Mutating an antibody Fv against the β-grasp domain of glutamine synthetase

The surface this antibody covers spans several β-strands, their neighbouring loops and a few helical residues, mixing aromatic rings and prolines with acidic side chains and exposed backbone. It belongs to the β-grasp domain of cytosolic glutamine synthetase from Chlamydomonas reinhardtii.

Target sequence: GKICAEYVWIGGSMHDVRSKSRTLSTIPTKPEDLPHWNYDGSSTGQAPGHDSEVYLIPRSIFKDPFRGGDNILVMCDCYEPPK

Starting Fv: VH: EVQLLESGGGLVQPGGSLRLSCAASGFIFADNDISWVRQAPGKGLEWVSSIEGGNDDTYYADSVKGRFTISRDNSKNTLYLQMNSLRAEDTAVYYCARDNEWPTDGPFGMDVWGQGTTVTVSS VL: QAVLTQPASLSASPGASASLTCTLRSGINVGSRMVYWYQQKPGSPPQYLLRYLDDSFKQQGSGVPSRFSGSKDASANAGILLISGLQSEDEADYYCMIRHKGKYVFGGGTKLTVL

Folding the sequences together gives this model.
């Protein structure tokens, strides 16, 4: 069946852990099998009326210890433009 | 082969209602974001609404919020757009588009489009 | 002010190159945005061409010739669609798109004429 993938990232501060989840019909085995995702950074209060789109890049997969089963946690980086 | 087919367009008076359908095949419908995009005669593209794969969160353009409702039936692989309180400016060809592919190299976009269905709102 | 601005028209000769711009409104940095490009011929739905965030995060649409490429002009705050080796079949309307505040926004489109 389906699994729940919880995408996890660090928000505007080092202690600001954020997450959101989606279902997947297949069990990914490596981060490259996962879709990139995004969120609206204006909800974090970082820059109201400013550039608010934040891209999430999957980096590591872990078994989700809270949901169990084949469900996963996905540790993500937020995209930073090159210098 | 990925396919999207819109239907349900027609002629309606201002203040009326229509429901558009988009039949999908060739991909895992429930896992993908799907959007409605419209194009008024002789005008450019305007995003209308999206529904996310996997969580069914919905998003609307300000011009249609409160009047249009996006939904889907994953058992029928069908996307819907319920359009209420229609106005003349809603006259357009309405396209459905798959707005994510399982991309390994970046965020999603509208990579597959249907042929469109025409909505005309006129007295 | 519109979120995305595209010139209404552009003309270029066969075999030449066309550079189509998509300028983001002040306050939105092109460097942090994936810019999507679509082609539309009369009577047809739009077709996905490519997307470009940077050289490490870009994608060519299936079947789209390599003479179509994306880039950015940071000084102009603009996404760029470059079409080299122009052919008569490239005559079409071209739209850019970004995500903005969780929503999609299209540019007004550029009509490319190949003369």

All structures and binding changes described here are computed predictions, not experimental observations. Antibody residues are marked VH or VL, and unmarked residues belong to the target. Numbering is sequential along each chain and follows no antibody scheme. Each trial is compared with the parent, the best design up to that point.

Trial 1 makes VH Glu101→Gln/Thr104→Lys in CDR-H3 and comes out far ahead in the prediction. VH Glu101 has no stable contact, whereas the glutamine forms a backbone-to-backbone hydrogen bond with His36. VH Thr104 rests against Glu32, which the lysine only grazes. A more positive loop may suit the acidic Glu32 and Asp33, but neither mutation can be credited alone. Both are carried forward.

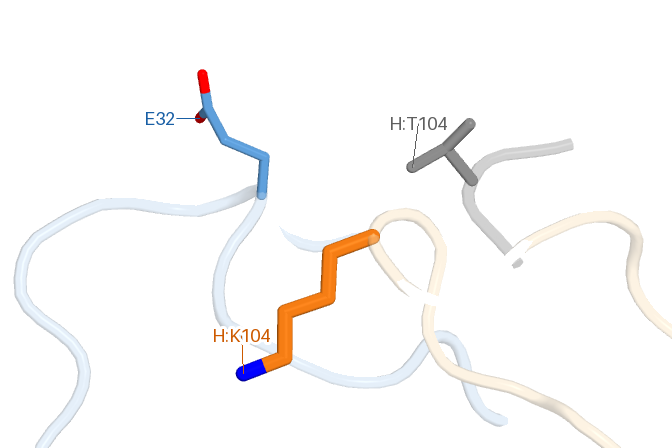
VH Thr104→Lys near Glu32, with the old binder laid onto the new pose, the old side chain in gray, the new one in orange and target residues in blue. Dashes in these pictures mark polar contacts in a single prediction; the description keeps to bonds found in a majority of the models.

Trial 2, VH Asn55→Asp in CDR-H2, is predicted to be neutral. The asparagine hydrogen-bonds to the backbone of Ser21 and Thr23 and lies against Arg22. The aspartate bonds to both the backbone and side chain of Thr23, apparently an even trade. The parent stays.

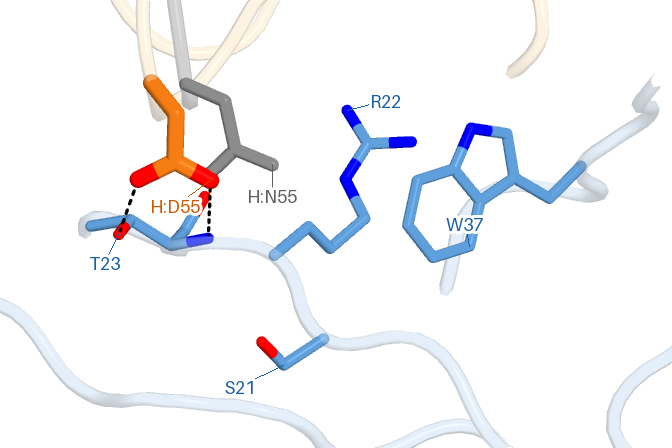
VH Asn55→Asp beside Ser21, Arg22, Thr23 and Trp37.

Trial 3 combines VL Ser32→Gly/His100→Leu and outperforms the parent in silico. In CDR-L1, the serine's contacts with Asp51 and Ser52 give way to a main-chain hydrogen bond between the glycine and Glu53. Glycine's flexibility may let the loop meet this strand. VL position 100, in CDR-L3, only skims the target before and after, though its contribution cannot be separated. Both mutations join the parent.

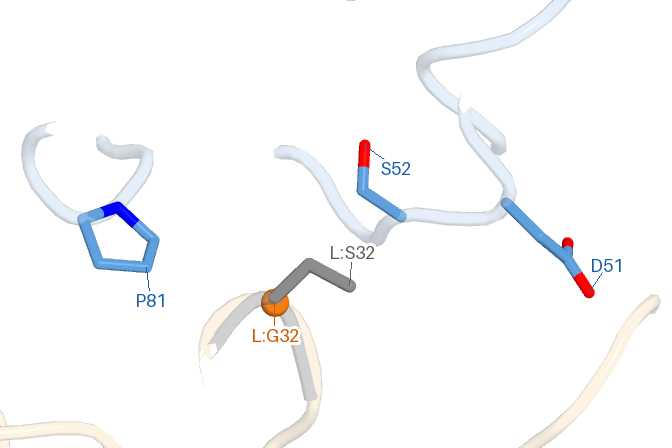
VL Ser32→Gly with Asp51, Ser52 and Pro81.

Trial 4, VH Trp102→Ala/VL Leu53→Arg, is predicted to be strongly deleterious. The CDR-H3 tryptophan covers Leu24, Asp33, Leu34 and Pro35, while alanine scarcely reaches Pro35. The CDR-L2 leucine touches Tyr55, Tyr79 and Pro81, of which arginine keeps only Tyr79. The antibody also shifts on the target. Lost nonpolar packing at one or both sites is the likely cause.

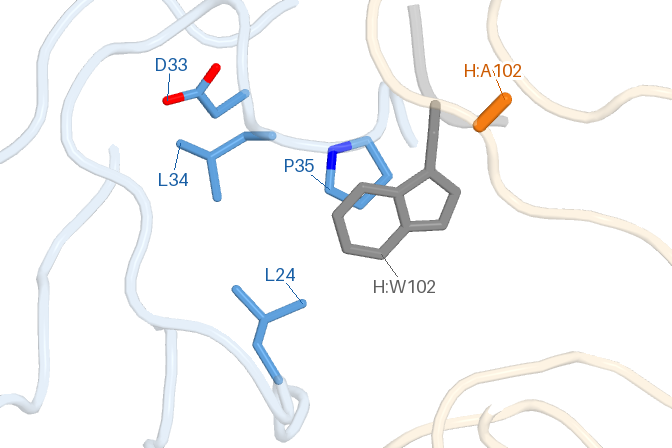
VH Trp102→Ala facing Leu24, Asp33, Leu34 and Pro35.

With VH Trp102→Ile alone, trial 5 comes out behind in the prediction. Isoleucine still meets Asp33, Leu34 and Pro35 but misses Leu24. Being hydrophobic seems insufficient here, as spanning the patch probably takes the breadth of the indole ring.

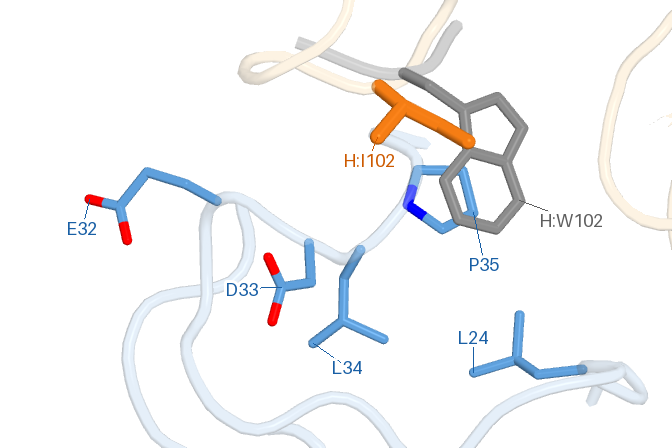
VH Trp102→Ile with Leu24, Glu32, Asp33, Leu34 and Pro35.

Trial 6 pairs VH Asn55→Asp/Gln101→Val and underperforms by a wide margin in silico. The aspartate again concentrates on Thr23, and the valine retains the backbone bond to His36. Since the aspartate alone is neutral, suspicion falls on the valine or the combination. A β-branched side chain might strain the loop, but the contacts do not explain so large a drop.

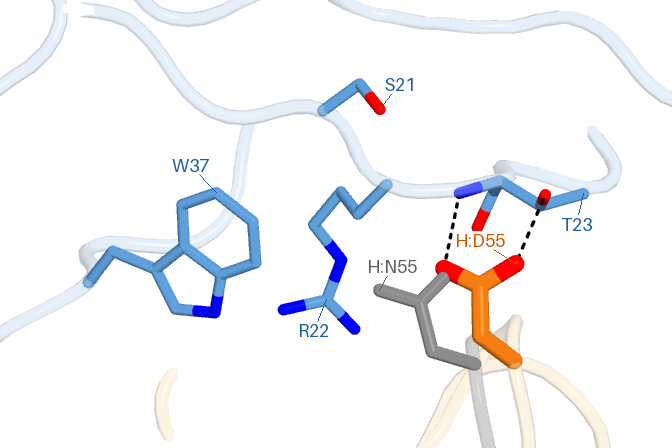
VH Asn55→Asp next to Ser21, Arg22, Thr23 and Trp37.

In trial 7, VL Phe57→Val in CDR-L2 is predicted to be deleterious. The phenyl ring sits against Tyr55, Ile57 and Tyr79, whereas valine makes no lasting contact and is probably too short to reach them. The binding pose moves, and VH Asn55 loses its hold on the strand from Ser21 to Thr23.

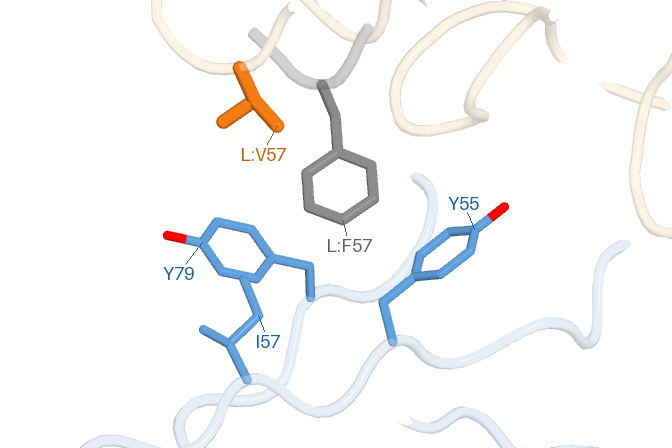
VL Phe57→Val opposite Tyr55, Ile57 and Tyr79.

Trial 8 tests VL Phe57→Leu, which also comes out behind in the prediction. Leucine reaches both tyrosines but not Ile57, and the VH Asn55 contacts again disappear. Together, the two substitutions suggest that this cluster prefers a broad aromatic ring to a smaller aliphatic group.

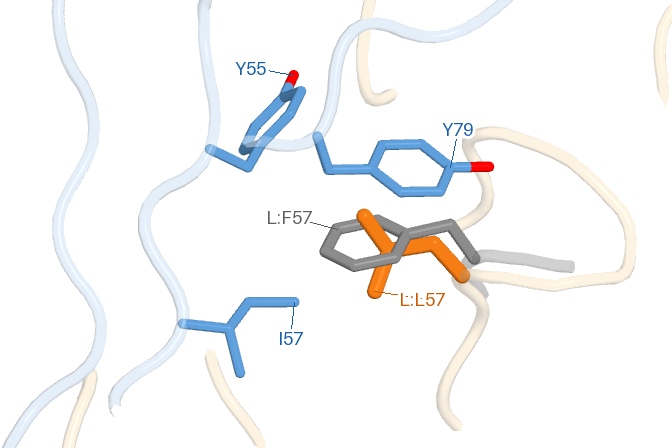
VL Phe57→Leu with Tyr55, Ile57 and Tyr79.

Trial 9, VH Pro103→Trp/VL Phe57→Leu, falls far behind in the prediction. The proline lies against His36, while the tryptophan contacts Glu32 instead. This time the leucine keeps Ile57 and Tyr79 but loses Tyr55. The drop exceeds that for leucine alone, suggesting an added cost of replacing the proline, whose rigid ring may help shape CDR-H3.

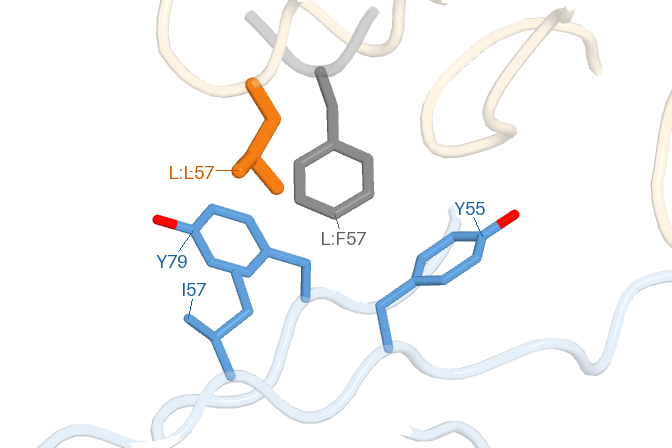
VL Phe57→Leu in the double mutant, beside Tyr55, Ile57 and Tyr79.

Trial 10 introduces VL Met34→Arg in CDR-L1 and underperforms in silico. Both side chains lean on Tyr55, but the residue's backbone hydrogen bond moves from Glu53 to Tyr55, and VH Asn55 loses contacts. Neutral methionine may fit this aromatic surface better than a charge that is costly to bury, although the local contacts do not settle the matter.

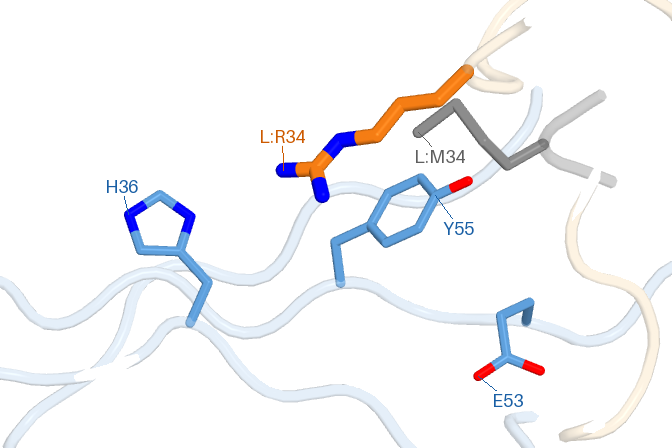
VL Met34→Arg among His36, Glu53 and Tyr55.

The mutations of trial 11, VL Gly32→Ser/Asp54→Lys, are together predicted to be deleterious. Restoring serine exchanges the backbone bond with Glu53 for a hydrogen bond to Asp51. In CDR-L2, lysine keeps the aspartate's hydrogen bond to Tyr79 but not its packing. The result fits a preference for VL Gly32, though either mutation could be responsible.

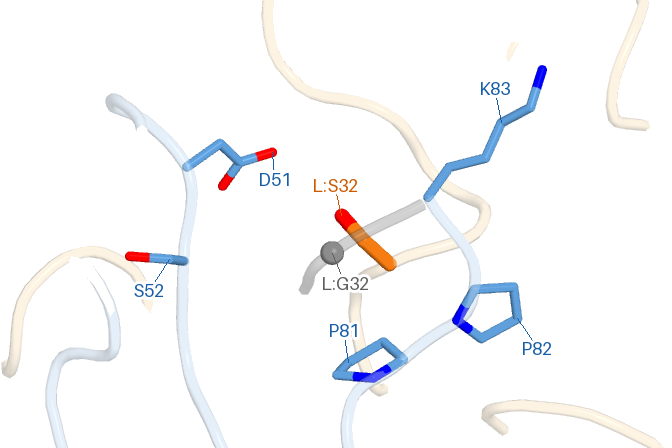
VL Gly32→Ser near Asp51, Ser52, Pro81, Pro82 and Lys83.

Trial 12, VL Leu53→Ile, comes out about level in the prediction. Isoleucine keeps Pro81 and gives up Tyr55 and Tyr79. New hydrogen bonds from VL Ser56 to Tyr79 and from VL Arg99 to Asn38 may compensate. The parent remains the design from trial 3.

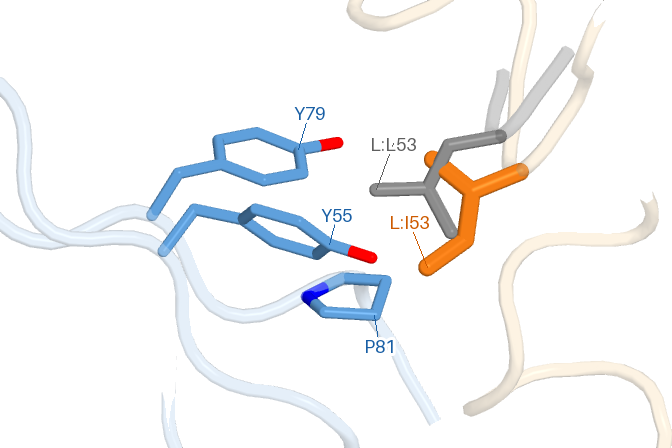
VL Leu53→Ile with Tyr55, Tyr79 and Pro81.

Trial 13 makes VH Gln101→Trp, which is predicted to be beneficial. The backbone bond to His36 persists, and the indole adds packing against His36, Trp37, Asn38 and Tyr55. The gain probably comes from covering an aromatic-rich surface that glutamine leaves unused, with no contact sacrificed elsewhere. This design becomes the parent.

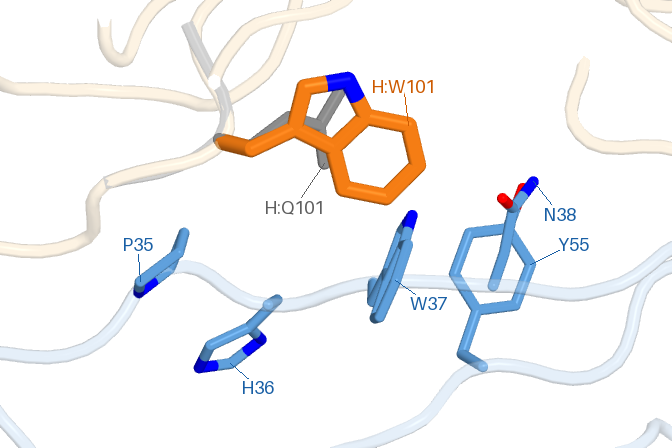
VH Gln101→Trp with Pro35, His36, Trp37, Asn38 and Tyr55.

Trial 14, VH Trp102→Leu/VL Ser56→Tyr, underperforms severely in silico. In the parent, the tryptophan spans the patch around Leu24 and Pro35, while the CDR-L2 serine just brushes Tyr79. The mutant has no reliable modelled pose, so its contacts cannot be interpreted. The result agrees with the other replacements of VH Trp102, but the tyrosine may contribute.

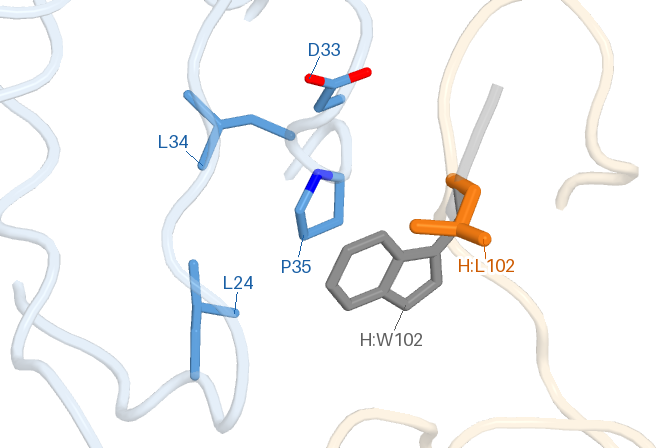
VH Trp102→Leu near Leu24, Asp33, Leu34 and Pro35.

For trial 15, VL Gly27→Tyr/Leu100→Gln, the predicted effect is neutral. In CDR-L1, tyrosine makes only the same glancing contact with Asp51 as glycine. The leucine hardly meets Asp40, whereas glutamine hydrogen-bonds to Asp51. That gain may be offset by lost backbone bonds from VL Asn29 to Asp51 and VL Met34 to Glu53. Neither mutation is kept.

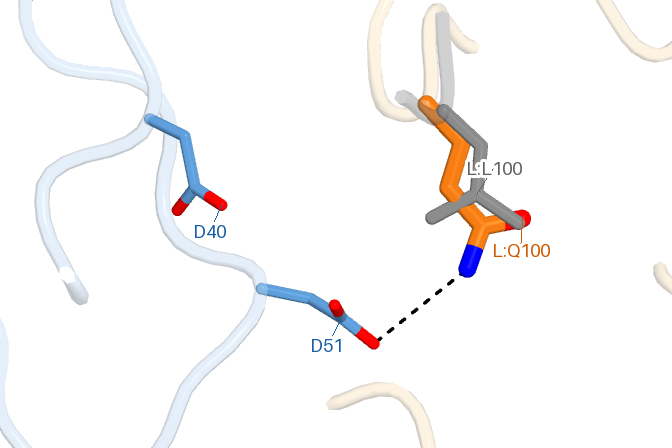
VL Leu100→Gln with Asp40 and Asp51.

Trial 16 makes VH Trp101→Thr/Pro103→Arg and comes out far behind in the prediction. Threonine preserves the backbone bond to His36 but none of the indole's packing. Arginine gives up the proline's contact with His36 for a marginal one with Glu32. Stripping the packing around His36 plausibly explains the loss, although each mutation's share is unknown.

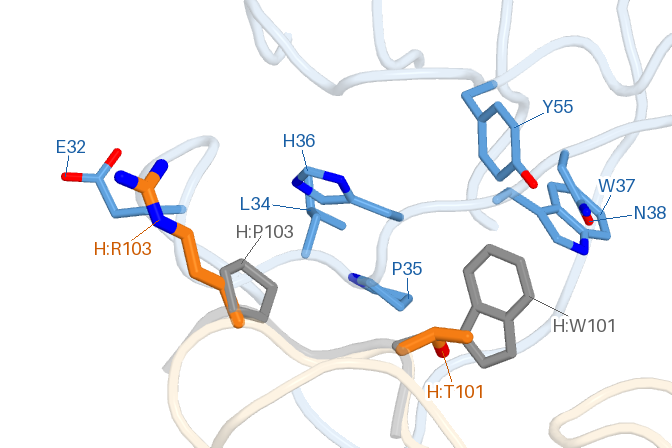
VH Trp101→Thr/Pro103→Arg with Glu32, Leu34, Pro35, His36, Trp37, Asn38 and Tyr55.

The best design overall is that of trial 13, which differs from the start by VH Glu101→Trp/Thr104→Lys and VL Ser32→Gly/His100→Leu. It far outperforms the starting Fv in silico, and its interface is modelled with confidence.

Final Fv: VH: EVQLLESGGGLVQPGGSLRLSCAASGFIFADNDISWVRQAPGKGLEWVSSIEGGNDDTYYADSVKGRFTISRDNSKNTLYLQMNSLRAEDTAVYYCARDNWWPKDGPFGMDVWGQGTTVTVSS VL: QAVLTQPASLSASPGASASLTCTLRSGINVGGRMVYWYQQKPGSPPQYLLRYLDDSFKQQGSGVPSRFSGSKDASANAGILLISGLQSEDEADYYCMIRLKGKYVFGGGTKLTVL

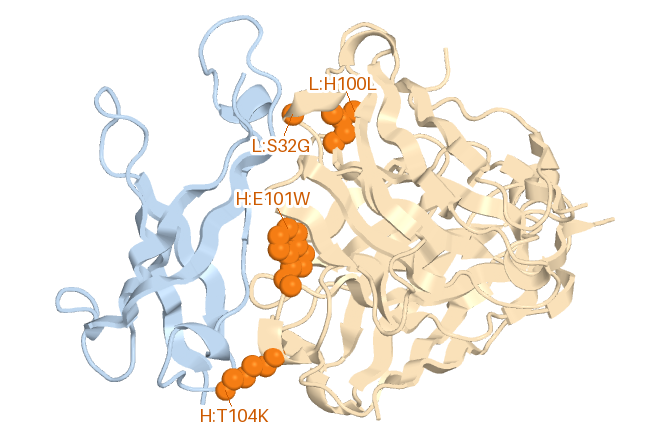
The whole final complex, with the target in pale blue, the antibody in pale orange and side chains that differ from the start as orange spheres.

Against this target, the predictions favor large aromatic side chains at three sites: VH Trp101 against His36 through Asn38 and Tyr55, VH Trp102 across Leu24 and Asp33 through Pro35, and VL Phe57 on Tyr55, Ile57 and Tyr79. They also favor keeping VH Pro103 beside His36 and the uncharged VL Met34 on Tyr55, while VL position 53 accepts leucine or isoleucine.

Polar contacts complete the modelled interface. VH Asp31 and VH Asn55 hydrogen-bond along Ser21 to Ser25, with aspartate tolerated at VH position 55, and VL Arg33 forms salt bridges with Asp40 and Asp51. VL Gly32 pairs with the backbone of Glu53, and VH Lys104 bridges to Asp33 despite the nearby Lys30, though support for these two comes only from paired mutations. The predictions discourage shrinking the aromatic anchors, placing arginine at VL position 34 and, less certainly, using small β-branched residues at VH position 101 or bulky ones at VH position 103.